Student: The target is a CBS domain-containing protein from Bacteroidota, possibly just one domain of it: MNFTPKRVLENPHDVKPYPSVEQYMTKQLIVFTPEQNIEEAMEVLVEKKISGAPVVNEDGDLVGMLSEKDCLHVILESRYLNYPASQGKVRDYMTKAVSSISSDKDVVEVAMLFENSSFRRYPITKNGKLIGQVSRRDILRAAVDLSSTTW

The starting design is a 73-residue minibinder: HEEDENNYYEEEDDEEELRAIIRLIMRLIRKAERKRRRGDGEASFIIIFLKIALPIAIRMYREAIRRKAARNQ

Backbone model:
């Protein structure tokens, strides 16, 4: 019998003085797939009034971001270069270099990232899988909540 | 540019709501400072977080004001 001691994680928040980003992140996300039609994805951005969304493959891996800026390239190709946008896929236009945050970060670590960047939100990943996103408003809510909960 | 990579937004911030949040954070910092002076051991963690959150909120507020001014021109 192979008996290896394991680290006991009864409550992940007990390991750190601040709550995990997972406690405050948004889990209900608008996402695209790489195979999704690009015109369809652009319509979602307009309809939902969002400037972009993460792109997630069949396995749940975060593989890119599609933004309104990326969609300008689609418009240019379809209008000015006479390329049919109706056959384009999200993967053809998405940004592949994505800045994300690991789910093991606490809210203060995330707050410091927001303070040192111009990013308005970050995708949250666990083992490369997209599990949520966190915004500056989520961090403000966490700061206020912590003040109320402890006192 | 790094600012375009993750700079998407699902909901616009209301500048009056953000002003209220800023005032709340400032009150909470003062409350936490009083508790620290009375020996509350947890007050320091709360003060640290609130002092990081405050400039984030102020930057969000300034952005909301700029967006409103741009729409009115």
């Amino acid at each position: 019998m192979n008996f290896t001691p394991k680290r006991v994680l009864e409550n992940p928040h007990d390991v750190k003085p601040y709550p995990s980003v997972e406690q405050y992140m948004t889990k209900q996300l608008i996402v695209f797939t790489p195979e999704q039609n690009i015109e369809e994805a652009m319509e979602v951005l307009v309809e939902k009034k969002i400037s972009g969304a993460p792109v997630v493959n069949e396995d749940g891996d975060l593989v890119g971001m599609l933004s309104e800026k990326d969609c300008l390239h689609v418009i240019l190709e379809s209008r000015y270069l006479n390329y049919p946008a109706s056959q384009g896929k999200v993967r053809d236009y998405m940004t592949k270099a994505v800045s994300s945050i690991s789910s093991d970060k606490d809210v203060v670590e995330v707050a410091m990232l927001f303070e040192n960047s111009s990013f308005r939100r970050y995708p949250i990943t666990k083992n490369g899988k997209l599990i949520g996103q966190v915004s500056r408003r989520d961090i403000l809510r966490a700061a206020v909540d912590l003040s109320s909960t402890t006192w | 540019h790094e600012e375009d990579e993750n700079n998407y937004y699902e909901e616009e911030d209301d500048e009056e709501e953000l002003r209220a949040i800023i005032r709340l954070i400032m009150r909470l910092i003062r409350k936490a400072e009083r508790k620290r002076r009375r020996g509350d051991g947890e007050a320091s963690f709360i003060i640290i977080f609130l002092k990081i959150a405050l400039p984030i909120a102020i930057r969000m507020y300034r952005e909301a004001i700029r967006r409103k001014a741009a729409r009115n021109q």

Where do they meet?

Tutor: The binder's second helix lays F49, I52, I56 and M60 across a largely hydrophobic target surface including V107, V108, A111, L140 and A143. Its first helix reaches target V144 and W151, and its acidic N-terminal loop runs past target R120, R121 and R137. Every structure and effect on binding here comes from computation, not experiment.

Student: Taking that design as the baseline, does D4E+I46L weaken binding?

Tutor: No, predicted binding looks unaffected, so the baseline stays. Binder position 4 has no steady contact either way. Leucine at 46 keeps target S147 and W151 and trades T150 for L146, apparently an even exchange.

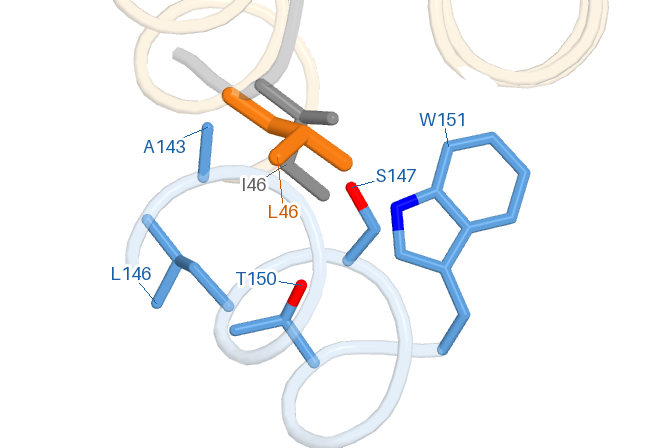
I46L beside target L146, S147, T150 and W151, with the old side chain gray, the new orange and target residues blue. These views use one predicted model apiece and draw its polar contacts as dashes; the text counts only contacts that most of the models share.

Student: Would the E3S+I56R+R59Y mutant bind less well than the baseline?

Tutor: Yes, far less well in the prediction, which finds no reliable placement. In the baseline, I56 rests against target A111, R136 and L140, while R59 hydrogen-bonds to the target backbone. Putting a positive charge near target R136 or disturbing those bonds could each be costly.

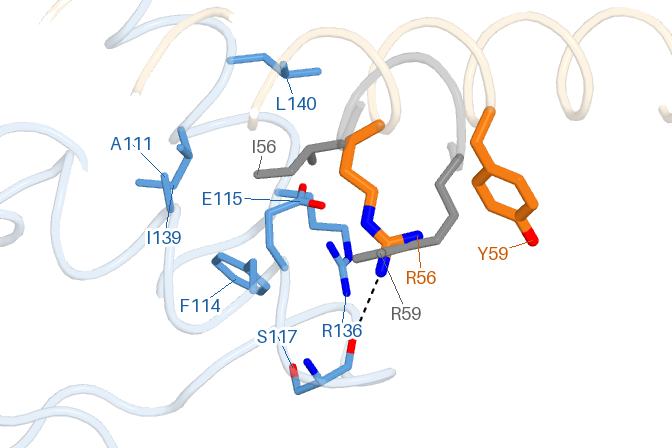
I56R+R59Y among target A111, F114, E115, S117, R136 and L140.

Student: If E2D+E5P+N6Y were made, would binding suffer?

Tutor: No, modelled binding improves, and this becomes the baseline. The contacts don't explain why: none of the new loop residues touches the target steadily, and N6's contacts with target S99 and F119 disappear.

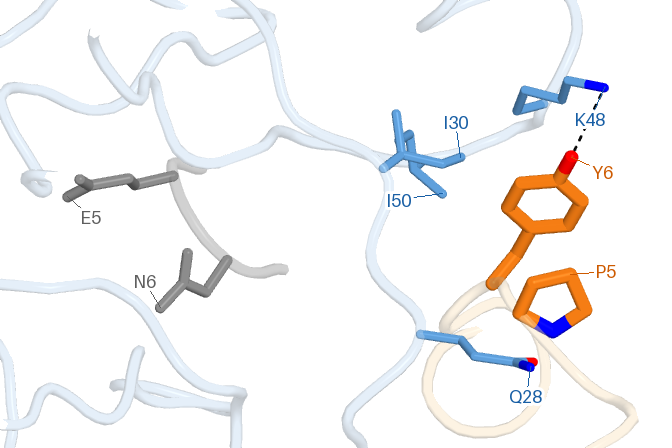
N6Y and E5P near target Q28, I30, K48 and I50, with the old binder overlaid on the new pose.

Student: Does E10D+E17D+E63F make the binder stick better?

Tutor: No, it makes predicted binding worse. Binder D10 gains a salt bridge to target R121, but helix positions 17 and 63 lose theirs to target R137 and R136. The losses probably outweigh the gain.

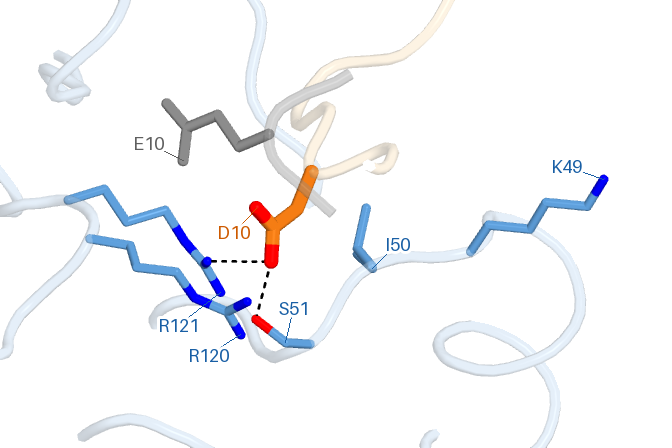
E10D near target K49, R120 and R121, with the old binder overlaid on the new pose.

Student: Does I56V+M60N weaken binding?

Tutor: Yes, computed binding falls sharply. Valine still reaches target L140, but asparagine at 60 lets go of L140 and R137. The pose shifts, and binder D13 loses its salt bridge to target R137. Smaller or more polar side chains may fill this patch poorly.

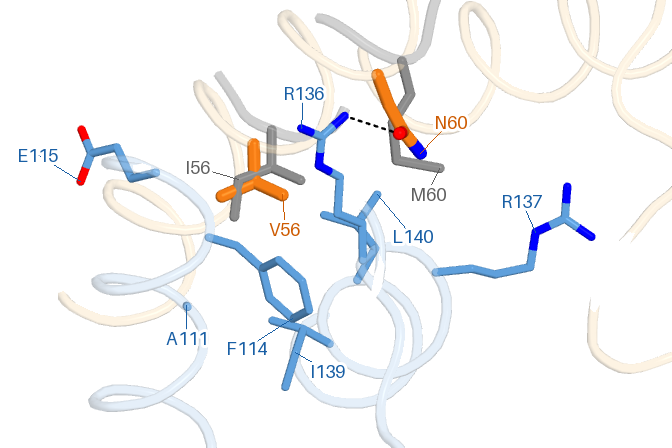
I56V+M60N among target A111, F114, R136, R137 and L140.

Student: Would the E17D+I46A+E63N mutant bind less well?

Tutor: Yes, it is expected to bind far less well. The salt bridges from 17 and 63 vanish again, and alanine at 46 keeps target W151 but loses S147 and T150. Both lost charge pairing and thinner packing plausibly contribute.

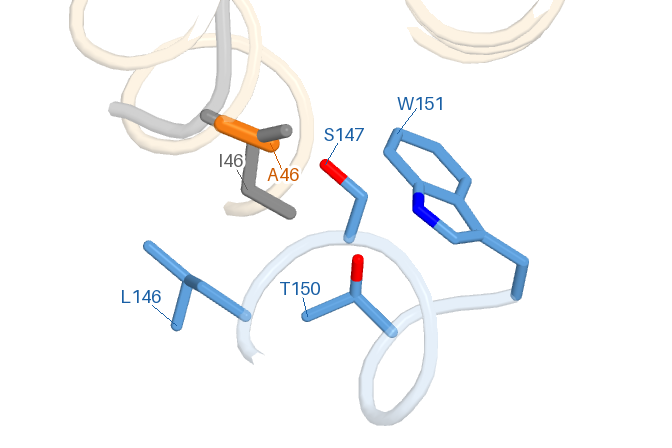
I46A beside target L146, S147, T150 and W151.

Student: With I46L+A57I, would binding suffer?

Tutor: Yes, predicted binding suffers badly, and no dependable pose emerges. Since I46L is tolerated in an earlier mutant, suspicion falls on A57I. That alanine sits against target L140, where a bulky branched side chain may not fit.

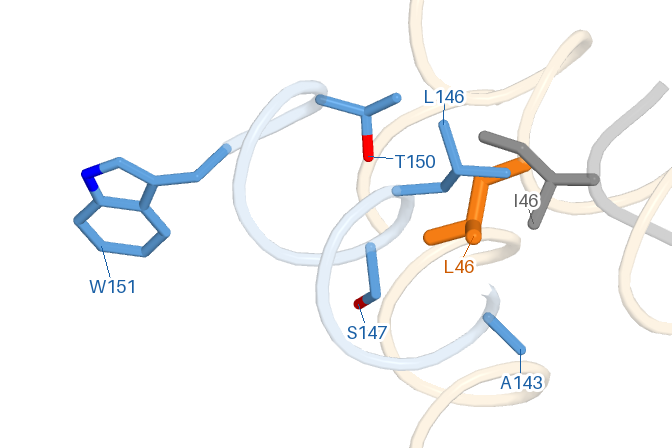
I46L beside target A143, L146, S147, T150 and W151.

Student: Does N7H+I52G+M60V give a better grip?

Tutor: No, modelled binding gets worse. Binder H7 gains hydrogen bonds to target S51, but glycine at 52 gives up target A111 and M112, and valine at 60 loses R137 and L140. The lost packing seems to dominate, and glycine may also loosen the helix.

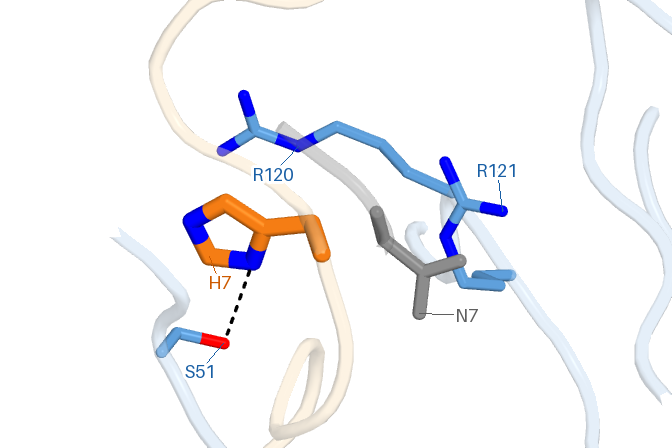
N7H near target S51, R120 and R121, with the old binder overlaid on the new pose.

Student: Does F49L+I52E weaken binding?

Tutor: Yes, the predicted loss is large. Leucine at 49 picks up target L146 but misses I139 and A142, which the phenyl ring reaches. Glutamate at 52 loses target A111 and approaches the like-charged E115. Either substitution could be responsible.

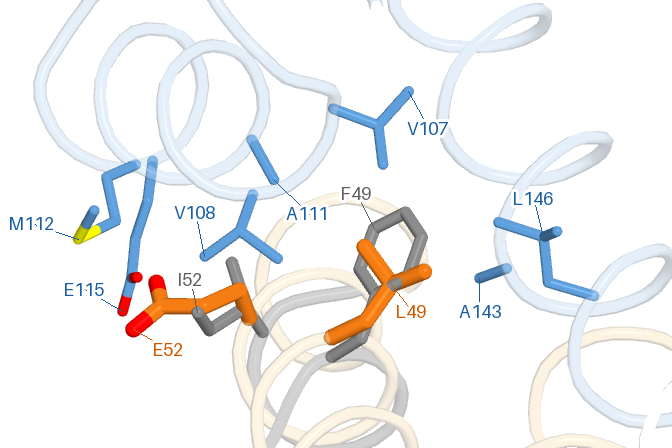
F49L+I52E among target V107, V108, M112, E115 and A143.

Student: Would the K35H+I52L mutant bind less well?

Tutor: No, it is predicted to bind better, and it becomes the baseline. Histidine at 35 lies against target W151, as lysine does, and leucine at 52 keeps target M112 while losing A111. Binder D40 gains a hydrogen bond to target W151, and binder I46 reaches L146. A snugger fit around the target's C-terminal end may be the reason, though neither substitution is isolated.

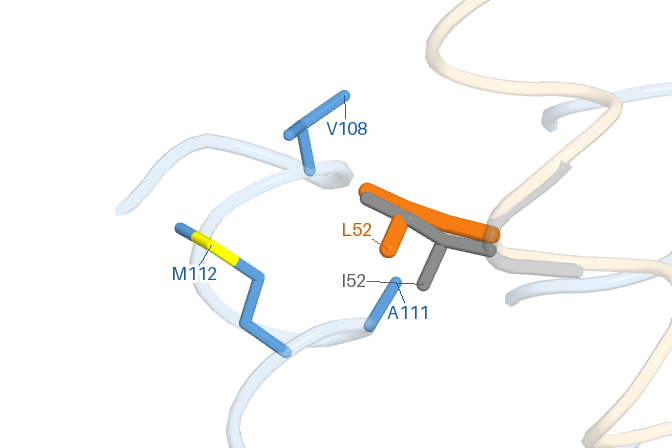
I52L beside target V108, A111 and M112.

Student: If E11Y+F49Y+L50E were made, would binding suffer?

Tutor: Yes, computed binding suffers greatly, with no convincing pose. Binder E11 has no steady contact to lose. F49Y, however, adds a hydroxyl among nonpolar target residues such as V107 and I139, and L50E puts a charge by target A143. Burying those polar groups is probably expensive.

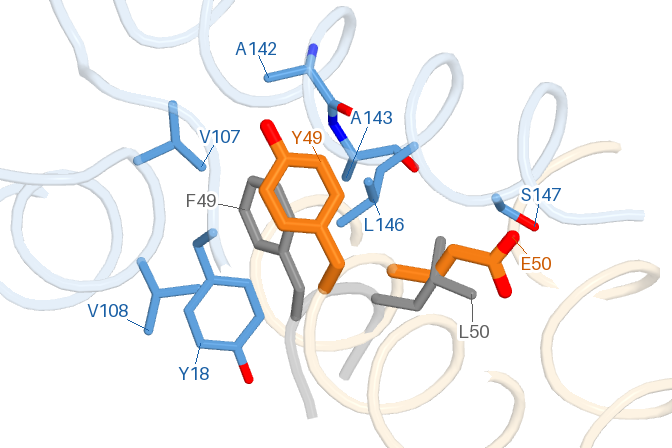
F49Y and L50E, overlaid on the baseline pose, near target V107, V108, A143 and S147.

Student: Does E11D+D13L+E42R make the binder stick better?

Tutor: Yes, it improves predicted binding and is carried forward as the baseline. Binder D11 forms a salt bridge with target R121 and a backbone hydrogen bond to R137. Position 13 exchanges its salt bridge with target R137 for packing, while position 42 stays against target T150. Binder P5, Y6 and Y8 also gain contacts, so the whole loop may be better seated.

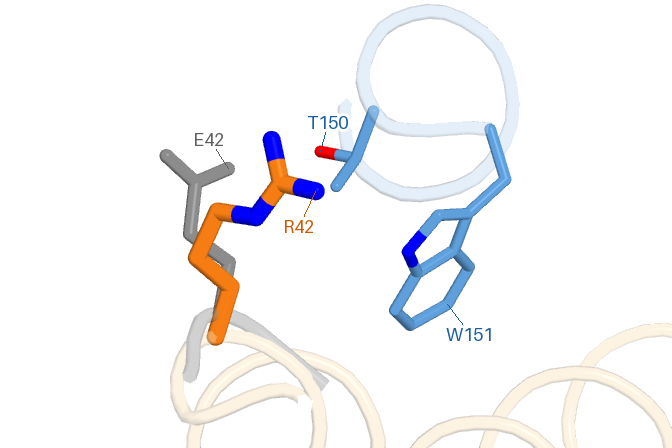
E42R beside target T150 and W151.

Student: Does Y9D+A32L+F49I weaken binding?

Tutor: Yes, severely in the model, which cannot place the mutant with confidence. Baseline Y9 lies along target K49, I50 and S51 and hydrogen-bonds to E68, binder A32 touches target W151, and F49 fills the hydrophobic patch. Losing either aromatic ring, or crowding the tryptophan, could explain it.

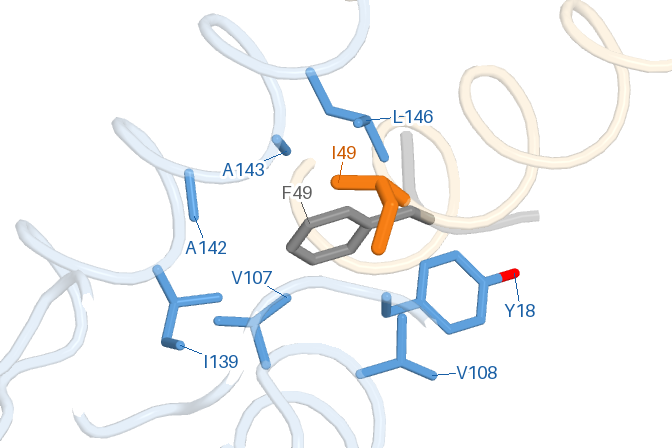
F49I, overlaid on the baseline pose, among target V107, V108, I139, A142 and A143.

Student: Would the I25V+R36Y+R42K mutant bind less well?

Tutor: No, it is expected to bind about as well, and the baseline stays. Binder position 25 only grazes the target, 36 makes no steady contact, and lysine at 42 meets target T150 just as arginine does. These peripheral positions seem tolerant.

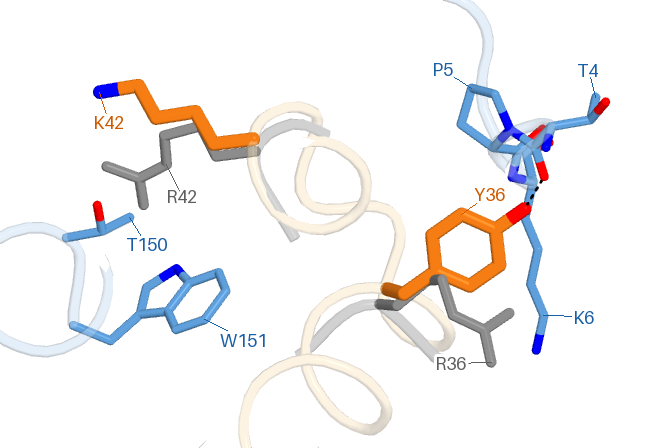
R42K and R36Y with target T4, P5, K6, T150 and W151.

Student: With P5A+E12F, would binding suffer?

Tutor: Yes, predicted binding drops steeply, leaving the pose uncertain. In the baseline, binder P5 nestles against target M65 and F119, and binder E12 pairs with target R120. The mutant gives up proline's rigidity and that charge, either of which may help hold the loop in place.

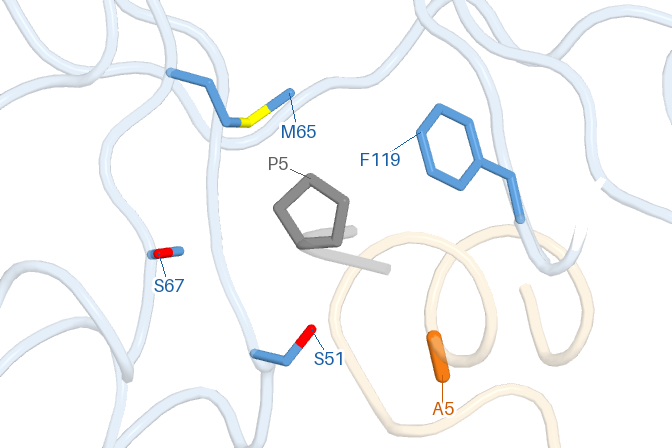
P5A, overlaid on the baseline pose, near target S51, M65, S67 and F119.

Student: Does L28I+L50I+A53K tighten binding?

Tutor: No, modelled binding is far worse, with no trustworthy placement. Binder A53 just brushes target L140 and A143, so a long, charged lysine probably lacks room there. The isoleucines could also disturb how L28 meets target V144 and S147, and how L50 meets target A143.

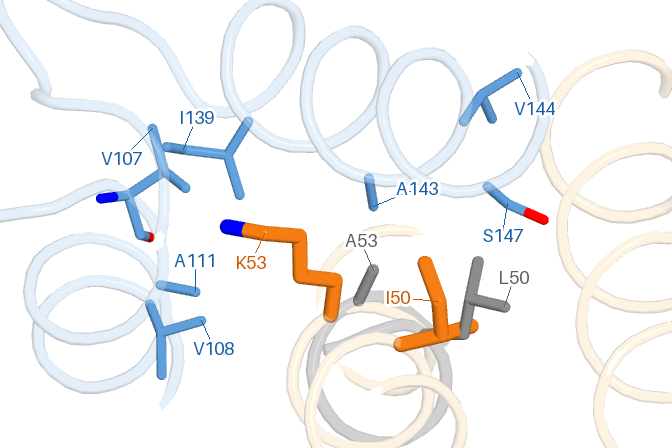
A53K and L50I, overlaid on the baseline pose, near target A111, I139, A143 and V144.

Student: Does L13M+D40E+I46V weaken binding?

Tutor: Yes, computed binding is much weaker, and the binder adopts a different pose. Position 40 loses its hydrogen bond to target W151, 46 leaves the target's C-terminal end for Y83, and 13 moves from target R137 to K69. These conservative substitutions may upset a close fit, but the contacts don't single one out.

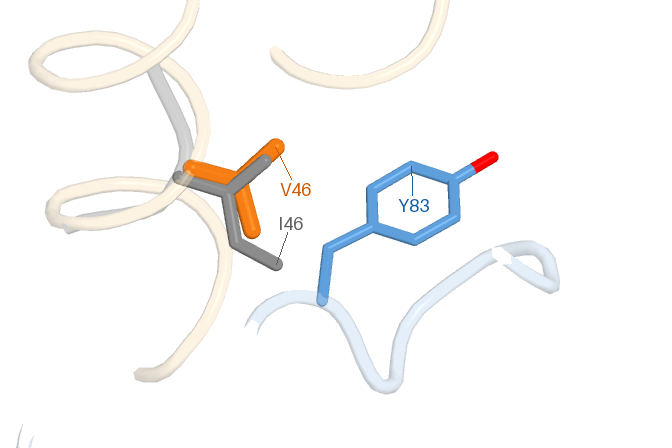
I46V near target Y83, with the old binder overlaid on the new pose.

Student: Which design comes out best overall?

Tutor: The one combining E2D+E5P+N6Y, K35H+I52L and E11D+D13L+E42R: HDEDPYNYYEDELDEEELRAIIRLIMRLIRKAERHRRRGDGRASFIIIFLKLALPIAIRMYREAIRRKAARNQ

It is predicted to bind far better than the starting design, with a confidently modelled interface.

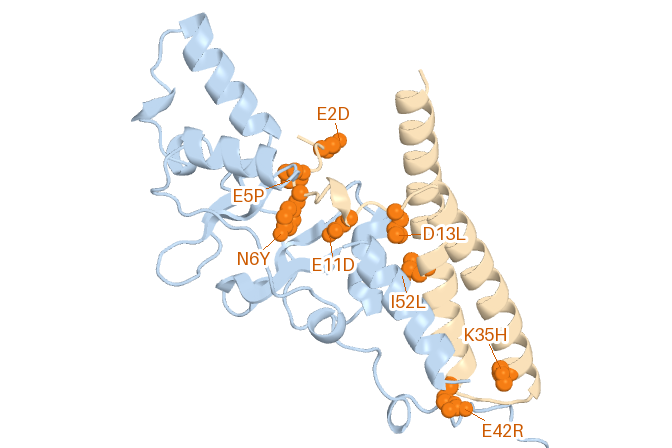
The whole final complex, with the target pale blue, the binder pale orange and side chains that differ from the start as orange spheres.

Student: What does this target want from a binder?

Tutor: The predictions favor a hydrophobic face on the second helix: phenylalanine at 49 against target V107, V108, I139, A142 and A143, with sizeable nonpolar side chains at 46, 50, 52, 56 and 60. Alanine seems to suit 53 and 57. Around that face, they favor binder R59 bonding to the target backbone, binder E63 pairing with target R136, and binder H35 and D40 meeting target W151.

In the binder's loop, they favor proline at 5, tyrosines at 6, 8 and 9 for packing and hydrogen bonds, and acids at 11 and 12 facing target R121 and R120.

They argue against polar or charged groups in the hydrophobic face, shrinking its large side chains, enlarging its alanines and removing the flanking salt bridges at 17 and 63. Because every mutant combines substitutions, each single-position preference remains an inference.